Scientist: The target is a DUF6924 domain-containing protein from Deinococcus, possibly just one domain of it. Its sequence is: MPFTLPEPDDLTSLLVRTDYSDNDSWQTALAAATAPVQLAEMPTPFVARFTIVEHADYDGLSIAALSAALHDSALNELFVVDKVSTTEEEHTLLVVHVDEADGGAIHSFRVSPEYAWAVQNNLCLANMDFQEFAVNVDRDGVYRGGSTPTSSDGA

Our starting binder is this nanobody: QVQLVESGGGLVQAGGSLRLSCAASGRNFSTFGMAWFRQAPGKEREFVAAVLLLGEPDYADSVKGRFTISRDNAKNTVFLQMNSLKPEDTAVYYCAALVLDLGSGPHKFRLYWGQGTQVTVSS

A model of the two together, with the target as the first chain:
């Protein structure tokens, strides 16, 4: 049965819950994704802003089902808390995008919760493209802010 | 590399107004927030105002209601409208930008600083 995505609240992105096996694990993953991030001397923390999408019928929805709903909407991307999010220690989020210019091709990557704010903020405002994050994932497919370590990060 | 250039500083009488501007330029970067800080002689640098990609602007209590921070549509320029200026606002005003360097390693977020612009408020 197809589902229809709701309109996100102003300046938020949809976060769809697809793992309903353990509510405590869900709350832990959600807390990680929405934790404020303090950077440098900036006193205002950065935070990912989500409209939460929950329904018992969404348990175990596939990327294909999510992508079909996304294609039928005015939205460009979704964030997902899935079984990987709730069961793995890192609590990575799935980010799903449908590329209308590429015949509706489905693209996804995972983001660590510490960088969920960066992905959400920039995609929500179309300040950066989905692909700008997707090409910068680590070897395991997770975006963690980019790849190569440096020794001179105090400049 | 990202460079920040401030302008709009000067001498003004108490009660007057000034508008500061700061432009970020460079290649392969994206800003996540821009801010103004200030430093008076013999004092530590202090926060004045910030605007991030999302959320309401933030202000130090000492300037709230008198100063307004804003960004241009391209999000690479930030302004500080300073009204009802007081002698205690006298300082060098620094622009700062939190930048994602798209070609760097795991510490891709860097805070860049301008050279500063002098604001002097005479009584």
């Amino acid at each position: 049965m197809p589902f229809t995505l709701p309109e996100p609240d102003d300046l938020t992105s949809l976060l769809v819950r697809t793992d309903y096996s353990d509510n405590d694990s869900w709350q832990t993953a959600l807390a990680a994704a929405t934790a404020p991030v303090q950077l440098a001397e900036m006193p205002t923390p950065f935070v990912a802003r989500f409209t939460i999408v929950e329904h018992a019928d969404y348990d175990g929805l596939s990327i294909a089902a999510l992508s079909a709903a996304l294609h039928d909407s005015a939205l460009n991307e979704l964030f997902v808390v899935d079984k990987v999010s709730t069961t793995e220690e890192e609590h990575t989020l799935l980010v799903v995008h449908v590329d209308e210019a590429d015949g509706g091709a489905i693209h996804s990557f995972r983001v660590s919760p510490e960088y969920a704010w960066a992905v959400q903020n920039n995609l929500c405002l179309a300040n950066m493209d989905f692909q700008e994050f997707a090409v910068n994932v680590d070897r395991d497919g997770v975006y963690r802010g980019g790849s190569t370590p440096t020794s001179s990060d105090g400049a | 590399q990202v460079q920040l250039v401030e302008s709009g500083g000067g001498l003004v009488q108490a009660g007057g107004s000034l508008r500061l501007s700061c432009a970020a330029s460079g290649r392969n970067f994206s800003t996540f927030g821009m801010a103004w800080f200030r430093q008076a002689p013999g004092k530590e640098r202090e926060f004045v105002a910030a605007v991030l990609l999302l959320g309401e602007p933030d202000y130090a209590d000492s300037v709230k209601g008198r100063f307004t921070i804003s960004r241009d549509n391209a999000k690479n320029t930030v302004f500080l409208q300073m009204n009802s200026l007081k002698p205690e606002d006298t300082a060098v005003y620094y622009c700062a930008a939190l930048v994602l360097d798209l070609g760097s390693g795991p510490h891709k977020f860097r805070l860049y600083w301008g050279q500063g612009t002098q604001v002097t408020v005479s009584s």

Where does it sit?

Colleague: Against the target's Leu39 to Phe46 loop and a helical stretch from Trp117 to Leu125, with Arg49, Asn127 and Met128 alongside. All structures and binding outcomes here are computed predictions, not measurements. Numbering is sequential along each chain, not by an antibody scheme.

Scientist: Each round mutates the working design, our best binder so far. First come phenylalanine in place of Leu100, which touches the target's Met128, and tyrosine in place of Leu111, which rests on its Ala40, Glu41 and Met42. Do these CDR3 mutations make the binder less effective?

Colleague: Yes, far less, by prediction. It has no reliable placement on the target. Either ring might crowd its surroundings, but their effects can't be separated.

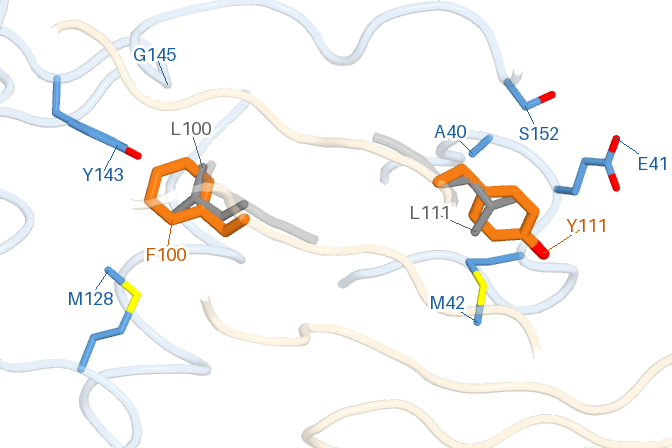
Tyrosine for Leu111 and phenylalanine for Leu100 near the target's Ala40, Glu41, Met42 and Met128, with old side chains gray, new ones orange and target residues blue. Dashes in these pictures mark polar contacts in a single prediction; only those that persist from model to model count as bonds in the text.

Scientist: Next, proline in place of Leu53, a CDR2 residue against the target's Asn121 and Leu125, and arginine in place of Gly105, which grazes its Thr150 from CDR3. Would the grip tighten or loosen?

Colleague: It should loosen greatly, and no dependable binding mode emerges. Adding proline or removing glycine restricts the backbone, so either loop might be distorted.

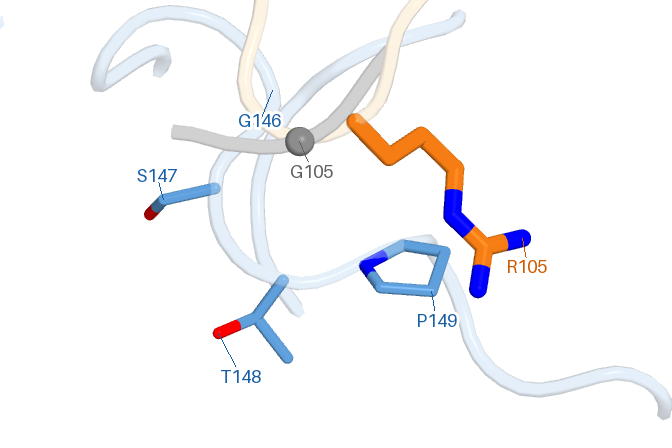
Arginine for Gly105, near the target's Gly146 to Pro149.

Scientist: Take glycine in place of Leu53 and isoleucine in place of Leu100, at the contacts with the target's helix and Met128. Would swapping to that variant improve our hit?

Colleague: No, it's a large predicted setback, with the docking uncertain. Glycine removes the side chain covering the target's Leu125, a plausible cost, though isoleucine may contribute.

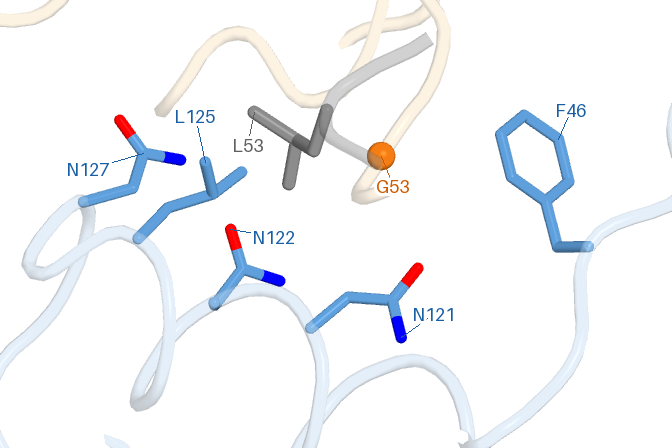
Glycine for Leu53, near the target's Asn121, Asn122 and Leu125.

Scientist: CDR2's Asp58 hydrogen-bonds to the target's Thr44, while CDR3's Arg110 has no steady partner. Can I order asparagine in place of Asp58 and tyrosine in place of Arg110 without losing binding?

Colleague: No, predicted binding drops sharply, leaving no trustworthy complex. Aspartate may be the better hydrogen-bond acceptor for Thr44, but that is an inference from a paired change.

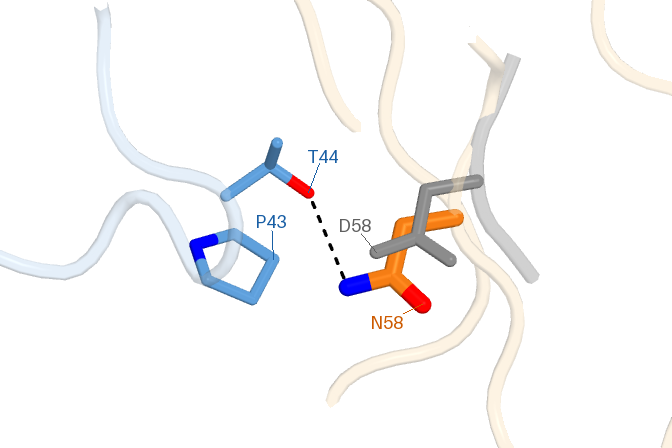
Asparagine for Asp58, near the target's Pro43 and Thr44.

Scientist: CDR2's Leu52 lies against the target's Thr44 and Phe46. Is phenylalanine in place of Leu52 worth pursuing, with tyrosine in place of Gly105 near the target's Thr150?

Colleague: No, the pair is predicted to bind much worse. Without a credible arrangement to inspect, I can't tell which ring is responsible.

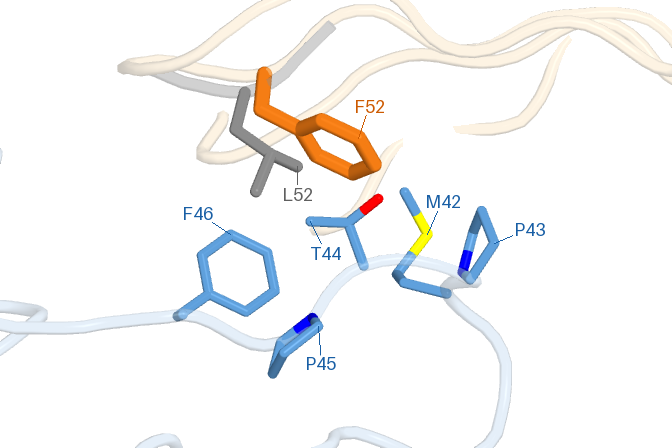
Phenylalanine for Leu52, near the target's Met42 to Phe46.

Scientist: Briefly, what is the expected effect of serine in place of Gly55, which brushes the target's Arg49 from CDR2, and valine in place of Leu111, beside its Ala40 to Met42?

Colleague: Greatly diminished binding, with no well-defined position. Valine may be too short to reach Met42, or CDR2 may need glycine's flexibility.

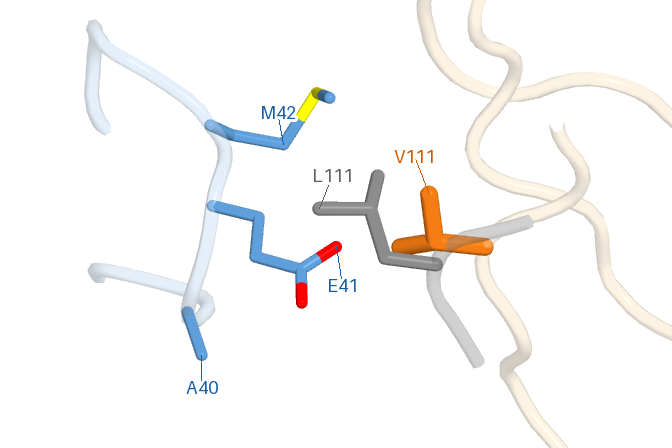
Valine for Leu111, near the target's Ala40, Glu41 and Met42.

Scientist: Now isoleucine in place of Leu53, against the target's helix, and glutamate in place of Pro106, a CDR3 residue touching its Ser147 and Pro149. Is the binder less effective?

Colleague: Yes, it's predicted to be. Ile53 still meets Asn121 and Leu125, but Glu106 finds no stable partner, and the binder's Phe109 loses the target's Leu39. Proline may have been steadying CDR3.

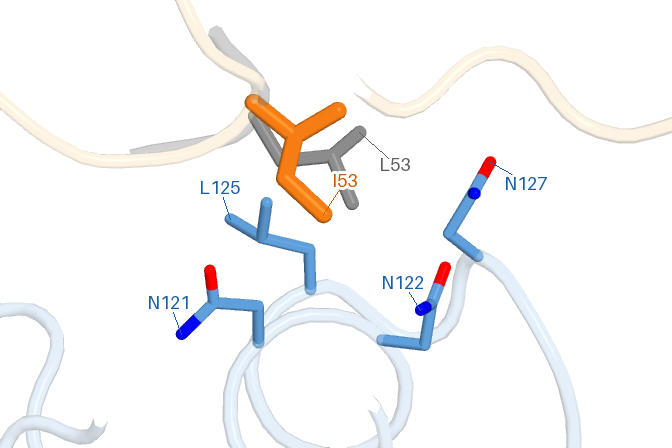
Isoleucine for Leu53, near the target's Asn121, Asn122 and Leu125.

Scientist: CDR2's Leu54 nestles among the target's Leu11, Arg49, Asn121 and Leu125. What happens to the grip with phenylalanine in place of Leu54 and leucine in place of the partnerless Arg110?

Colleague: The predicted grip loosens greatly, and the placement is unresolved. The ring may not fit that niche, or Arg110 may matter indirectly.

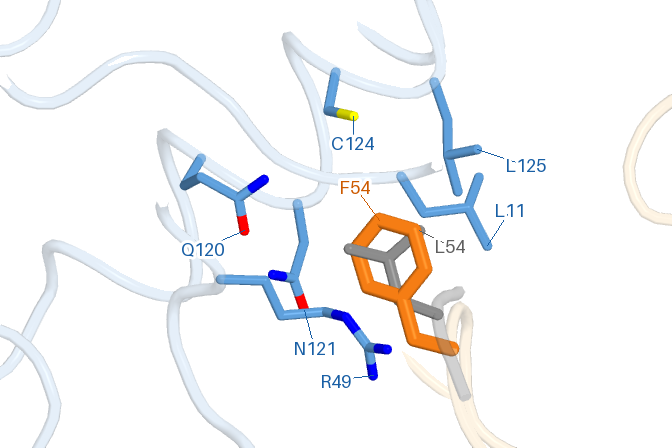
Phenylalanine for Leu54, near the target's Leu11, Arg49, Asn121 and Leu125.

Scientist: Would glycine in place of Leu54, in that same niche, improve our hit? It comes with asparagine in place of Lys108, a CDR3 residue skimming the target's Gly145.

Colleague: No, expect a large setback, with no convincing complex. Glycine would leave the niche empty, which seems costlier than altering a marginal lysine.

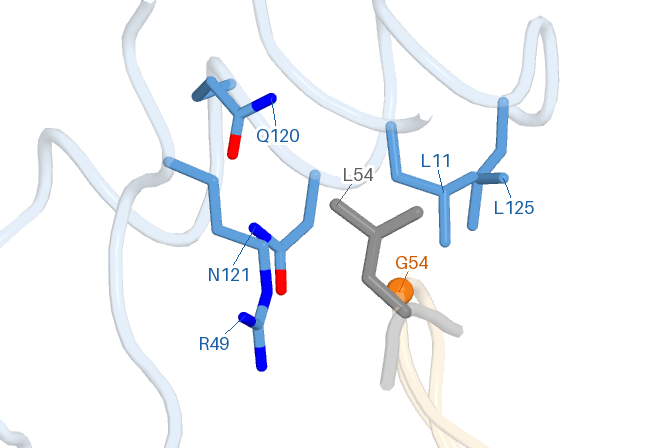
Glycine for Leu54, near the target's Leu11, Arg49, Asn121 and Leu125.

Scientist: CDR1's Ser30 hydrogen-bonds to the target's Asn127 and touches Met128, while CDR2's Pro57 has no steady contact. Can I safely order threonine in place of Ser30 and isoleucine in place of Pro57?

Colleague: Yes, predicted binding improves, and this becomes the working design. Thr30 keeps both interactions, and Ile57 stays off the target. The binder's Leu53 gains the target's Asn122, while its Leu54 loses Leu11. Threonine's extra methyl or a freer CDR2 backbone might help, but the contacts don't settle which.

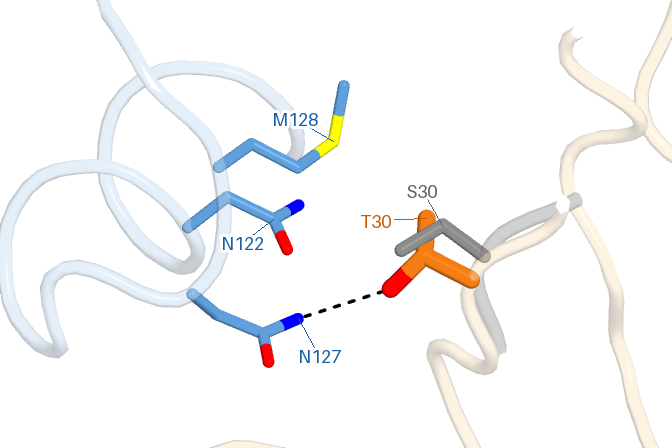
Threonine for Ser30, near the target's Asn122, Asn127 and Met128.

Scientist: In that design, CDR2's Glu56 forms a salt bridge with the target's Arg49, and CDR3's Phe109 touches its Leu39, Tyr115 and Trp117. Is tyrosine in place of Glu56 with valine in place of Phe109 worth pursuing?

Colleague: No, modelled binding is much worse and the orientation uncertain. Losing either the charge pair or the aromatic packing could explain it.

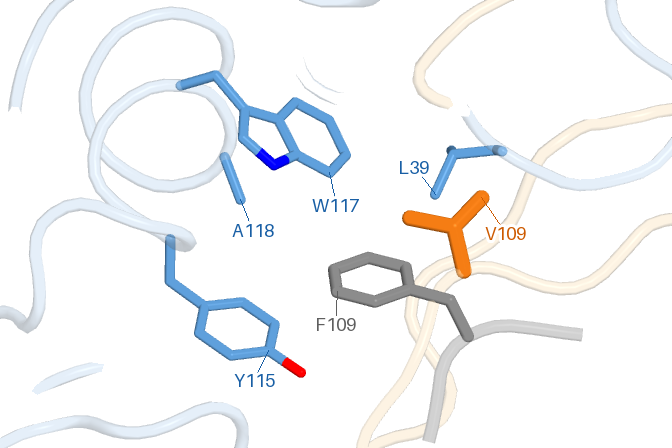
Valine for Phe109, near the target's Leu39, Tyr115, Trp117 and Ala118.

Scientist: What should I expect from valine in place of Leu53, now touching the target's Asn121, Asn122 and Leu125, and threonine in place of Phe109, on that aromatic patch?

Colleague: Expect greatly diminished binding. Val53 loses Asn122 and Thr109 has no lasting contact, although the binder's His107 picks up the target's Glu132. A small polar residue probably can't cover Tyr115 and Trp117 as the ring does.

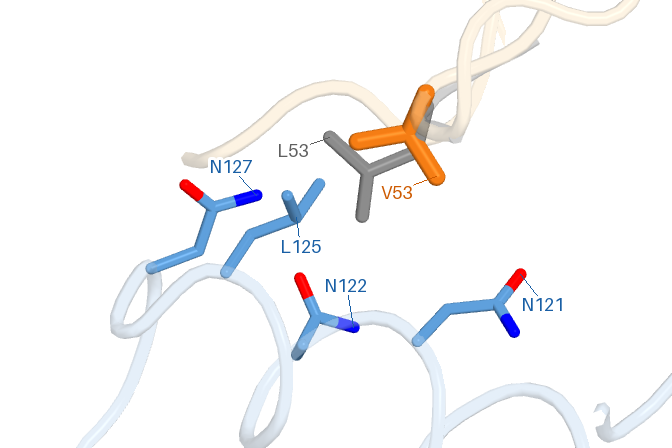
Valine for Leu53, near the target's Asn121, Asn122 and Leu125.

Scientist: Does the binder become less effective with isoleucine in place of Leu53, at the target's helix, and tyrosine in place of Leu111, at its Ala40 to Met42?

Colleague: Yes, according to the prediction. Tyr111 keeps those contacts, but Ile53 loses Asn122. The binder's Leu52 gains the target's Met42, and its His107 engages Glu132 and Phe133, without rescuing it. Branching near the backbone may suit position 53 poorly.

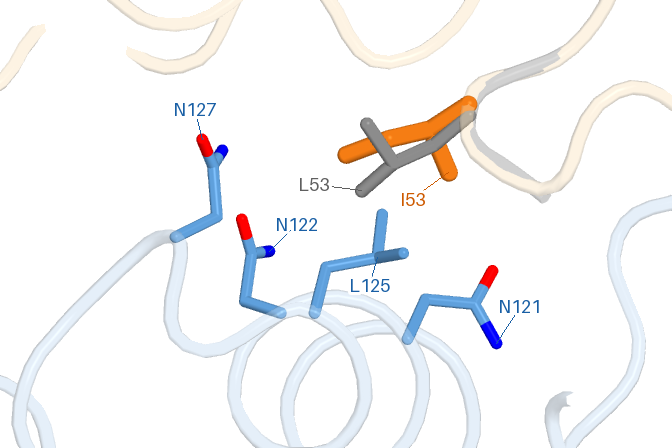
Isoleucine for Leu53, near the target's Asn121, Asn122, Leu125 and Asn127.

Scientist: Consider isoleucine in place of Thr30, which hydrogen-bonds to the target's Asn127, and asparagine in place of Leu111, on its Ala40 to Met42. Tighter or looser?

Colleague: Looser, in the model. Ile30 touches Asn127 and Met128 but cannot make the hydrogen bond, and Asn111 retains only Glu41. Both losses could matter, despite added framework contacts from the binder's Phe37 and Trp113.

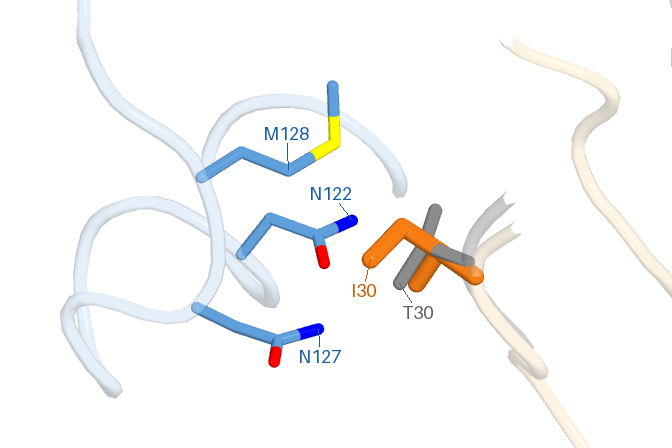
Isoleucine for Thr30, near the target's Asn122, Asn127 and Met128.

Scientist: Would our hit improve with tyrosine in place of Leu52, against the target's Thr44 and Phe46, and methionine in place of Leu111, against its Ala40 to Met42?

Colleague: Yes, a predicted improvement, so both join the working design. Tyr52 keeps its neighbours, adds Met42 and hydrogen-bonds to Thr44's backbone. Met111 holds Ala40 and Met42, while the binder's Phe37 and Trp113 meet Glu41. Tyrosine's combined packing and hydrogen bonding probably suit this loop, as may methionine's flexibility, but neither mutation is isolated.

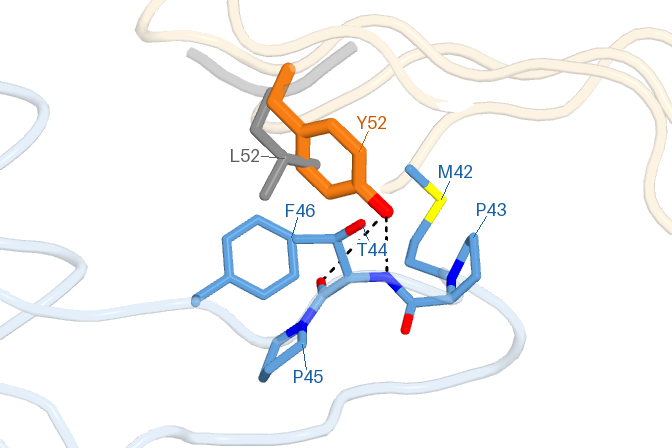
Tyrosine for Leu52, near the target's Met42 to Phe46.

Scientist: Tyr52 and Asp58 both hydrogen-bond to the target's Thr44. Can I order glycine in place of Tyr52 and asparagine in place of Asp58 without losing binding?

Colleague: No, computed binding falls steeply. Both replacements only graze the loop, and the hydrogen bonds vanish. The binder's Phe37 also loses the target's Glu41, and its Phe109 loses Ala118. That suggests the hold around Thr44 supports the wider interface.

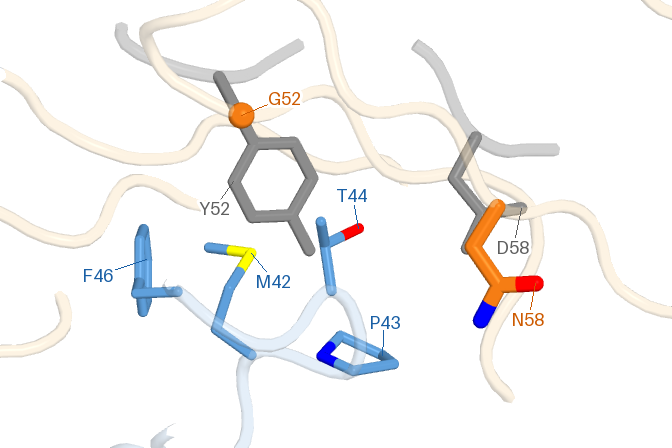
Glycine for Tyr52 and asparagine for Asp58, near the target's Met42, Pro43, Thr44 and Phe46.

Scientist: Is asparagine in place of Lys108, skimming the target's Gly145, worth pursuing with lysine in place of Met111, on its Ala40 and Met42?

Colleague: No, it's predicted to bind much worse. Yet Asn108 hydrogen-bonds to Gly145's backbone, and Lys111 bonds to Ala40's backbone and forms a salt bridge with Glu41. Lys111 also gives up Met42. Polar groups pay to shed water, so these bonds may not repay the lost hydrophobic packing.

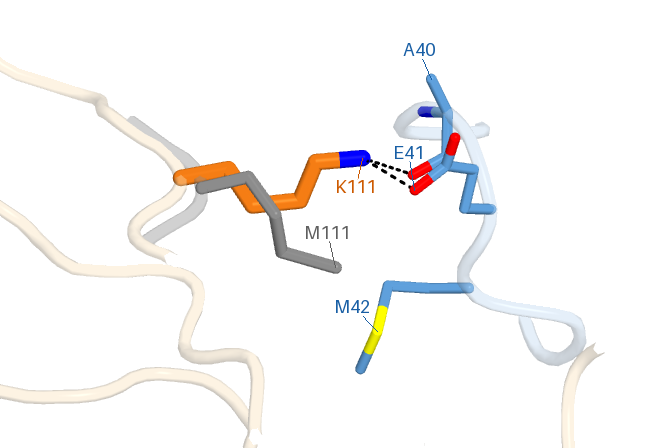
Lysine for Met111, near the target's Ala40, Glu41 and Met42.

Scientist: What is the expected effect of asparagine in place of Tyr52, on the target's Met42, Thr44 and Phe46, and arginine in place of Leu54, on its Arg49, Asn121 and Leu125?

Colleague: Binding is expected to diminish greatly. Asn52 retains only Phe46. Arg54 hydrogen-bonds to the backbone of the target's Leu11, but loses Leu125 and brings positive charge close to Arg49. Repulsion and lost packing probably both hurt.

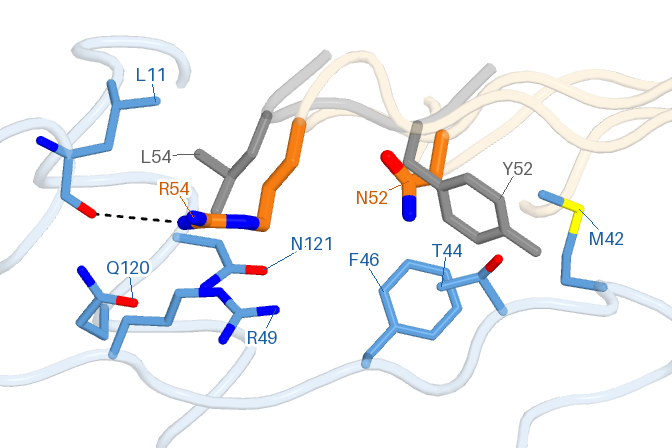
Arginine for Leu54 and asparagine for Tyr52, near the target's Leu11, Met42, Thr44, Phe46, Arg49 and Asn121.

Scientist: Which design is best overall?

Colleague: The one carrying Thr30, Tyr52, Ile57 and Met111. It is predicted to bind far better than the start, with moderate confidence in its interface. Its sequence is: QVQLVESGGGLVQAGGSLRLSCAASGRNFTTFGMAWFRQAPGKEREFVAAVYLLGEIDYADSVKGRFTISRDNAKNTVFLQMNSLKPEDTAVYYCAALVLDLGSGPHKFRMYWGQGTQVTVSS

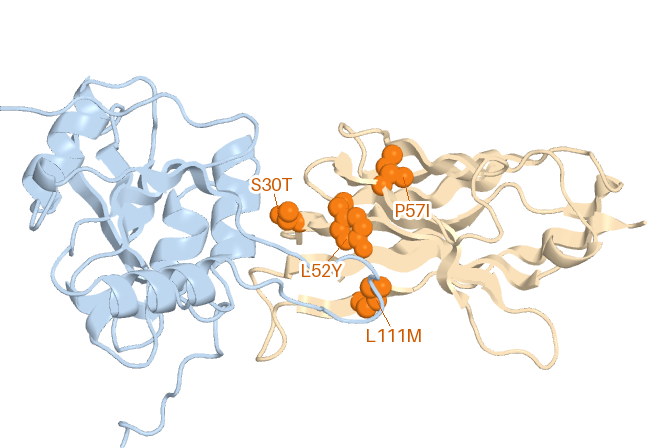
The whole final complex, with the target pale blue, the binder pale orange and side chains that differ from the start as orange spheres.

Scientist: So what does this target want from a binder?

Colleague: The predictions favor hydrophobic coverage with a few well-placed polar groups, though paired mutations leave individual preferences tentative. Against the target's Leu39 to Phe46 loop, they favor the binder's Tyr52 and Asp58 bonding to Thr44, and flexible, nonpolar Met111 on Met42. Against the helices, they favor leucines at binder positions 53 and 54 and an aromatic ring at 109. The target's Arg49 suits an acidic partner, Glu56. Threonine suits binder position 30, although the final model shows only its packing on the target's Met128.

The binder's Phe32 also spans the target's Phe46 and Trp117, and its Arg45 pairs with Glu41, but neither is varied here. The predictions discourage shrinking binder positions 52, 53, 54 or 109, putting positive charge beside the target's Arg49, and trading the packing on its Met42 for polar contacts.